# Reading the interface of a minibinder for the protease Prp

The target is the ribosomal-processing cysteine protease Prp from Lentilactobacillus parabuchneri, and the binder is a helical protein of 70 residues.

Target sequence: MIQIQVNRTRKTTTIRLWGHSGLASYGHDIVCSAISIMMAQLRDYLSCAEAKDDGSEVSIVAKNLDTGDERLIEAFIGTALQVEAQYPKNVKVVIVHDG

Starting design: SKEERETRRKEHAKHVIKFLEQLAKENPEFKEEAEELKKEARKINEDNIVEFVVKLNAFIAKVLLKPKES

Predicted starting complex, target first:
């Protein structure tokens, strides 16, 4: 099961991705490939983001979010929730808001 | 560095194009839309990346949520 956690505070957004489902690798695991592309978009295009990958978890911590960053994060969350709705046994999304 | 950021952007665009090709191969009814997105991916720059990401994510959702299978 792929797990995505988004922790939103007033100035910082943290996105964590871990857990690979029993889905096959590239070519057989289109859901995993889609999530990976979506995470890479945040890693590469958020204006002030730090990314870490320890082999089992990928995390992105984004600070000083501008309007463009907010639009990127909203696009990620919206699509991730839609994917979870279609593949609830394969994807779980948790969003935590602070305040 | 500037060169590292530019390299990552070019690598990301290549991965997006390959992903779109795979989506179109597995979902032929979306082939024309995937081809248009591939053309847009080749033109990504700092001014249009947010709009492209929004379009790509919407397309991903549309393809993965095919209603006739569920």

The starting design rests its first and third helices against a mostly helical target surface. The first runs along the target from Y45 past I37 to I30, while the third stretches from R71 past T79 to Y87. Every structure and outcome here is computed, not measured. Each variant is built on the best design so far, the current lead, and compared with it.

## Variant 1

True or false: with P to L at position 67, predicted binding falls below that of the starting design.

Result: False; it improves, and this becomes the current lead. Near the end of the third helix, proline makes no lasting contact, whereas leucine reaches target I30. Binder K68 also settles against target Y87. Leucine probably helps by covering a hydrophobic side chain, and may suit the helix better.

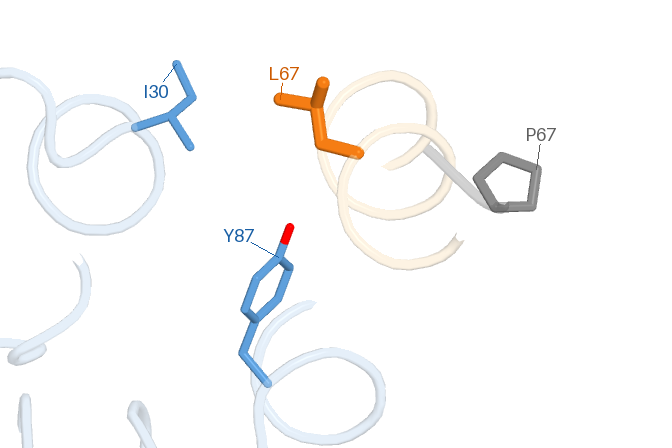
P to L at position 67 near target I30 and Y87, with the old binder laid onto the new pose, the old side chain gray, the new one orange and target residues blue. Only one of the repeated predictions is pictured each time, with dashes for its possible hydrogen bonds; a bond that most other predictions lack is treated as absent in the text.

## Variant 2

Do H to F at position 12 and L to Q at position 64 leave the target more firmly bound in the model?

Result: No, far less firmly, and no reliable pose emerges. In the lead, the first helix's H12 hydrogen-bonds to target D44, which phenylalanine's side chain cannot do. The third helix's L64 nestles among target I30, V31, V83 and Y87, a greasy pocket that probably suits glutamine poorly. Either replacement could be responsible.

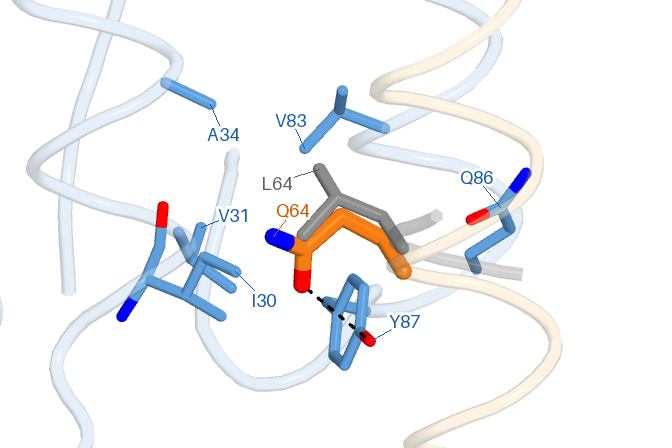
L to Q at position 64, with target I30, V31, V83 and Y87.

## Variant 3

Does L to F at position 23 push predicted affinity up or down?

Result: Down. Both side chains lie against target I30 from the first helix, so the contacts do not explain the loss. The rigid ring may simply fit less comfortably.

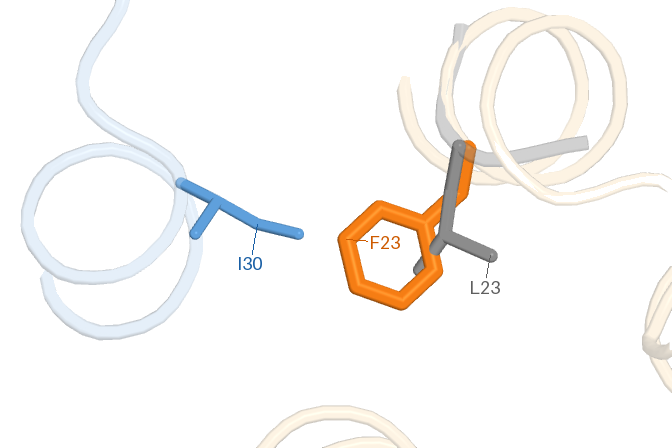
L to F at position 23, beside target I30.

## Variant 4

Do L to Q at position 67 and K to L at position 68 compromise predicted binding?

Result: Yes, severely. Glutamine still meets target I30, but brings a polar group to a hydrophobic partner. L68 touches target Q86 and Y87 without the backbone hydrogen bond that K68 makes to Y87, and binder F19 loses I30. These changes may all contribute.

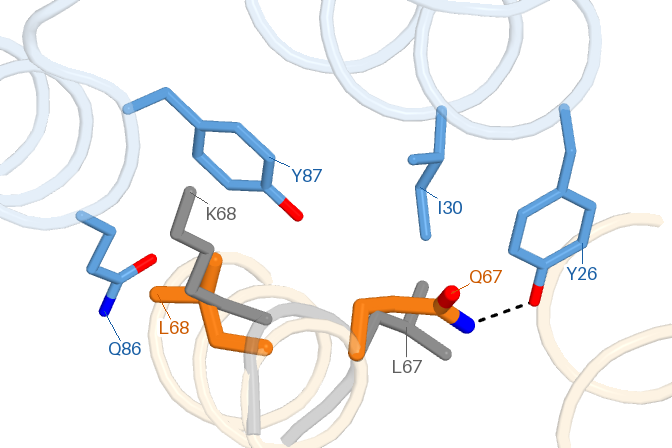
L to Q at position 67 and K to L at position 68, with target I30, Q86 and Y87.

## Variant 5

True or false: with F to L at position 19 and L to F at position 64, the binder is predicted to bind less well than the current lead.

Result: True, by a wide margin. F19 spans target I30, S33, A34 and I37 from the first helix, but leucine retains only I37. F64 keeps leucine's pocket and adds target A34. Lost coverage at 19 is a plausible cause, though crowding at 64 cannot be excluded.

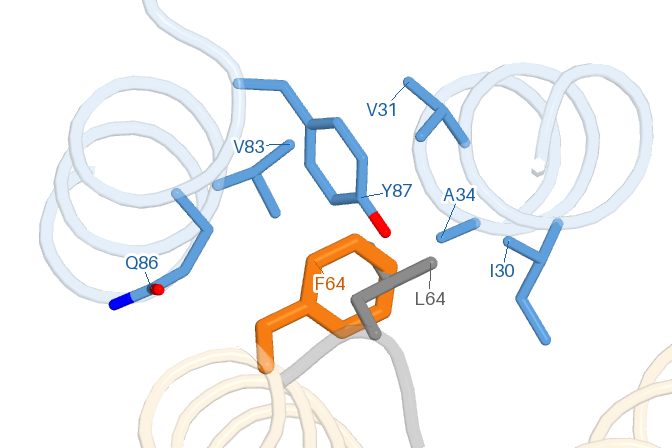
L to F at position 64, among target I30, V31, A34, V83 and Y87.

## Variant 6

Is the target expected to be held more firmly with A to I at position 13 and L to Y at position 67?

Result: No, about as firmly, so the lead stays. Either residue at 13 only grazes target Y45. Y67 keeps the contact with target I30 and adds G27, suggesting that a ring can stand in for leucine here.

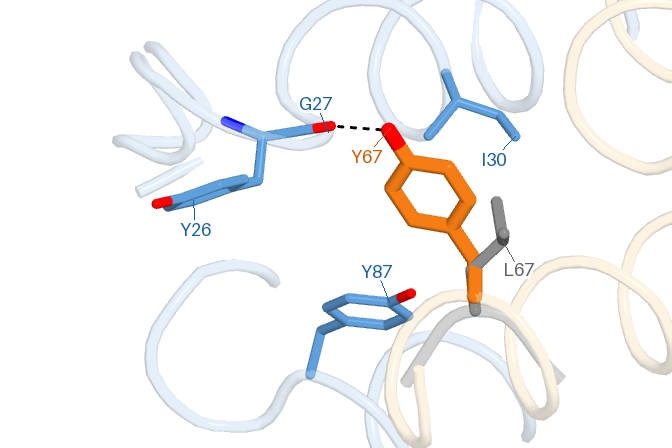
L to Y at position 67, near target G27 and I30.

## Variant 7

Which way do V to A at position 54 and A to V at position 61 move predicted affinity?

Result: Neither way, it seems. On the third helix, V54 merely brushes target A75, so alanine probably gives up little. V61 meets target Q82 just as alanine does.

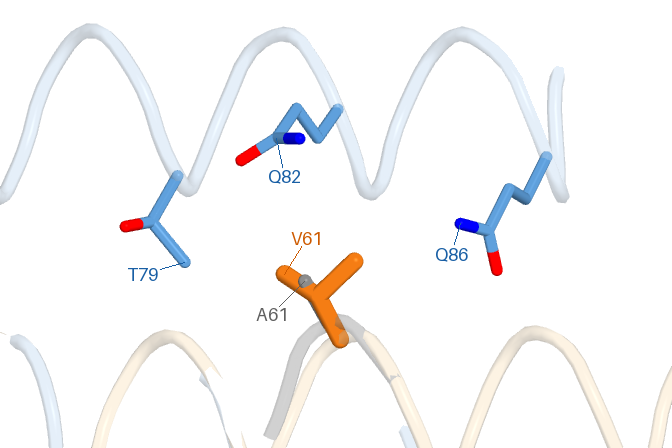
A to V at position 61, with target T79, Q82 and Q86.

## Variant 8

Do H to Q at position 12 and V to E at position 54 weaken modelled binding?

Result: No, they improve it, and both carry forward. E54 trades a glancing contact for a salt bridge with target R71. Q12 stays against target A40, Q41, D44 and Y45, but loses I37 and the hydrogen bond to D44. The new charge pair is an appealing explanation, although neither replacement is tested alone.

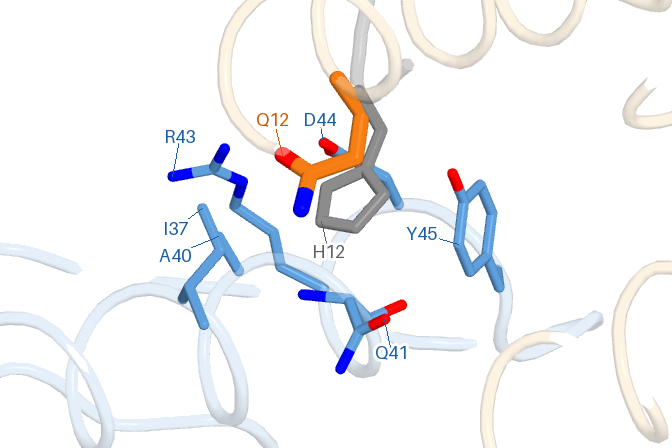
H to Q at position 12, with target A40, Q41, D44 and Y45.

## Variant 9

True or false: Q to R at position 22 lowers predicted affinity.

Result: False; it is about level, and the lead stands. Glutamine has no lasting partner, while arginine reaches from the first helix to form a salt bridge with target D29, hydrogen-bond to S33 and touch I30. Such exposed polar contacts may barely repay the cost of shedding water.

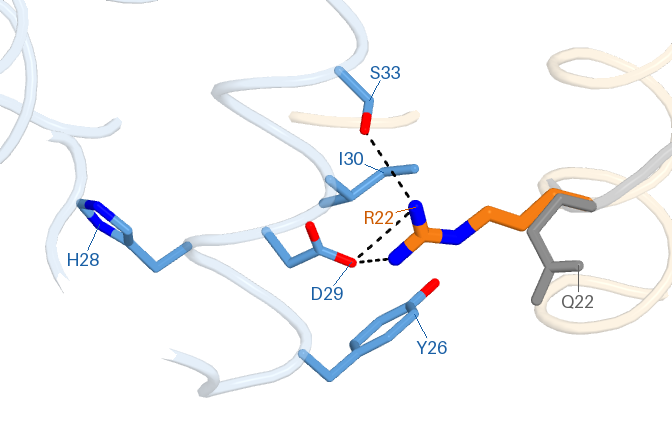
Q to R at position 22, with target D29, I30 and S33.

## Variant 10

Does E to M at position 26 give a firmer modelled hold on the target?

Result: No, much the same. At the first helix's end, glutamate skims target H28, whereas methionine lies against I30. Binder L64 loses its packing with target Y87, which may offset any gain.

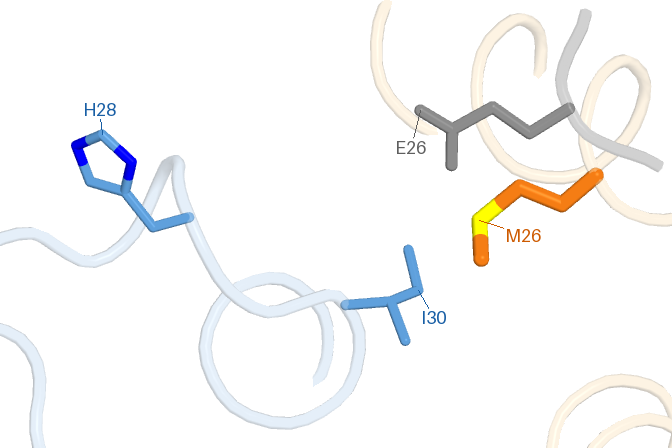
E to M at position 26, near target H28 and I30.

## Variant 11

Do R to Y at position 8 and N to L at position 57 raise or lower predicted affinity?

Result: Apparently neither. On the first helix, Y8 adds a hydrogen bond to an existing contact with target D44. Midway along the third, N57's hydrogen bonds to target A75 and T79 give way to leucine packing against M38, A75, F76 and T79. Hydrophobic contact may compensate for the lost bonds.

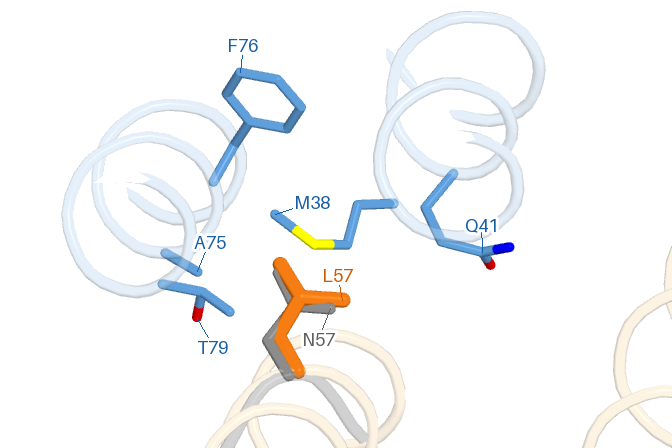
N to L at position 57, among target M38, A75, F76 and T79.

## Variant 12

Is predicted binding compromised by I to K at position 49 and K to A at position 68?

Result: No, it improves, making this the current lead. At the start of the third helix, K49 keeps isoleucine's contact with target Y45 and adds a hydrogen bond to its backbone. A68 gives up target Q86 but sits against Y87, with a backbone hydrogen bond to it. Securing both ends of the helix may help, though the credit cannot be divided.

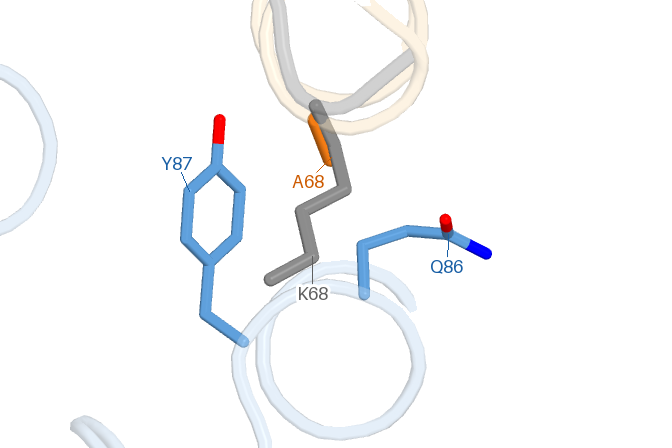
K to A at position 68, beside target Q86 and Y87.

## Variant 13

True or false: with V to I at position 16 and V to A at position 53, the binder is expected to bind less well.

Result: False; it does about as well, and the lead is unchanged. I16 meets target I37 from the first helix, as valine does. On the third, A53 keeps target Y45 but loses Q41 and L72. Binder N57 gains hydrogen bonds to target Q41 and T79, perhaps compensating.

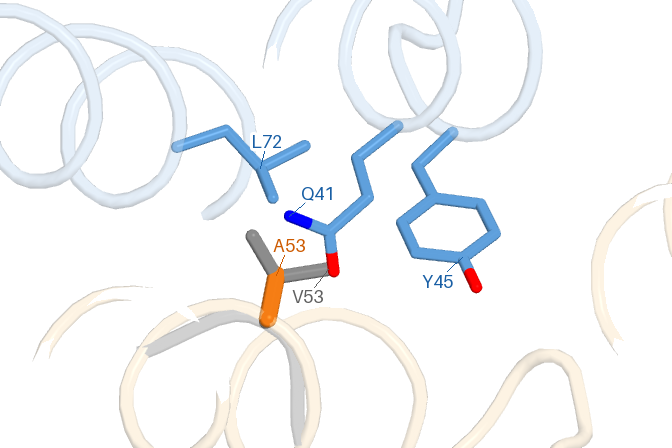
V to A at position 53, with target Q41, Y45 and L72.

## Variant 14

Does F to R at position 19 tighten the predicted grip on the target?

Result: No, it loosens it greatly. Phenylalanine covers target I30, S33, A34 and I37, while arginine holds none of them steadily. This lone replacement suggests that the largely nonpolar patch needs a broad hydrophobic partner.

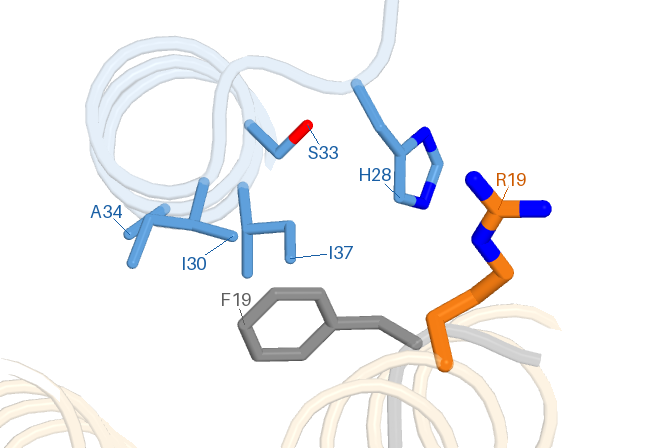
F to R at position 19, with target I30, S33, A34 and I37.

## Variant 15

Does predicted affinity go up or down with H to E at position 15 and V to A at position 53?

Result: Neither, it appears. Position 15, on the first helix, makes only marginal contact with target I37 either way. A53 again gives up target Q41 and L72, suggesting that valine's bulk is dispensable.

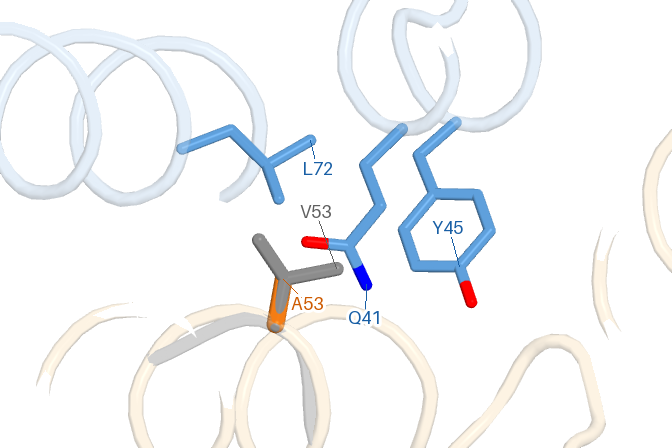
V to A at position 53, near target Q41, Y45 and L72.

## Variant 16

Do A to Q at position 61 and L to K at position 67 compromise modelled binding?

Result: Yes. Q61 keeps target Q82 and adds a hydrogen bond to T79. However, K67 brings a charge beside target I30, which leucine touches only lightly in this lead, and binder A68 loses its backbone hydrogen bond to target Y87. The trouble may lie at the helix end, though the replacements are not separated.

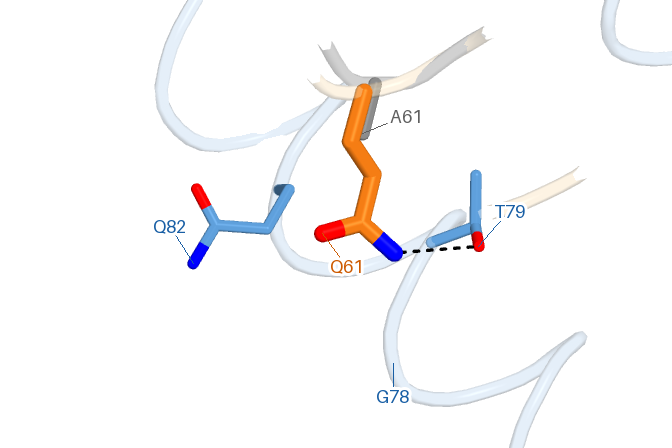
A to Q at position 61, with target G78, T79 and Q82.

## What this target wants from a binder

The best design overall is variant 12, which carries Q12, K49, E54, L67 and A68. Its interface is confidently modelled, and it is predicted to bind far better than the starting design.

Final design: SKEERETRRKEQAKHVIKFLEQLAKENPEFKEEAEELKKEARKINEDNKVEFVEKLNAFIAKVLLKLAES

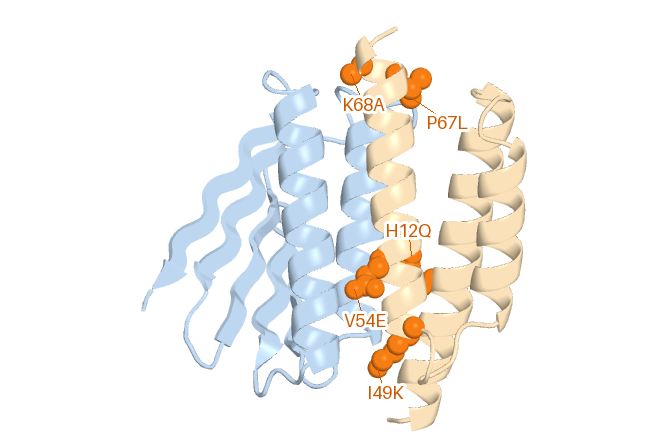
The final complex, with the target pale blue, the binder pale orange and side chains that differ from the start as orange spheres.

The predictions favor hydrophobic cover around target I30. That means phenylalanine at binder position 19, leucine at 23, and leucine or tyrosine at 67. They also support keeping binder L64 against target V83 and Y87, although it is only ever replaced alongside another residue.

Elsewhere they favor polar partners: binder E54 for target R71, K49 for the backbone of target Y45, and Q12 beside target D44, along with a small A68 against target Y87. These arrive in pairs, so their individual worth is uncertain. Binder positions 22, 26, 53 and 57 appear tolerant of the replacements tried.

The clearest things to avoid are arginine at binder position 19 and phenylalanine at 23. Leucine at 19, glutamine or phenylalanine at 64, and glutamine or lysine at 67 are also suspect, since each appears only in variants predicted to bind less well.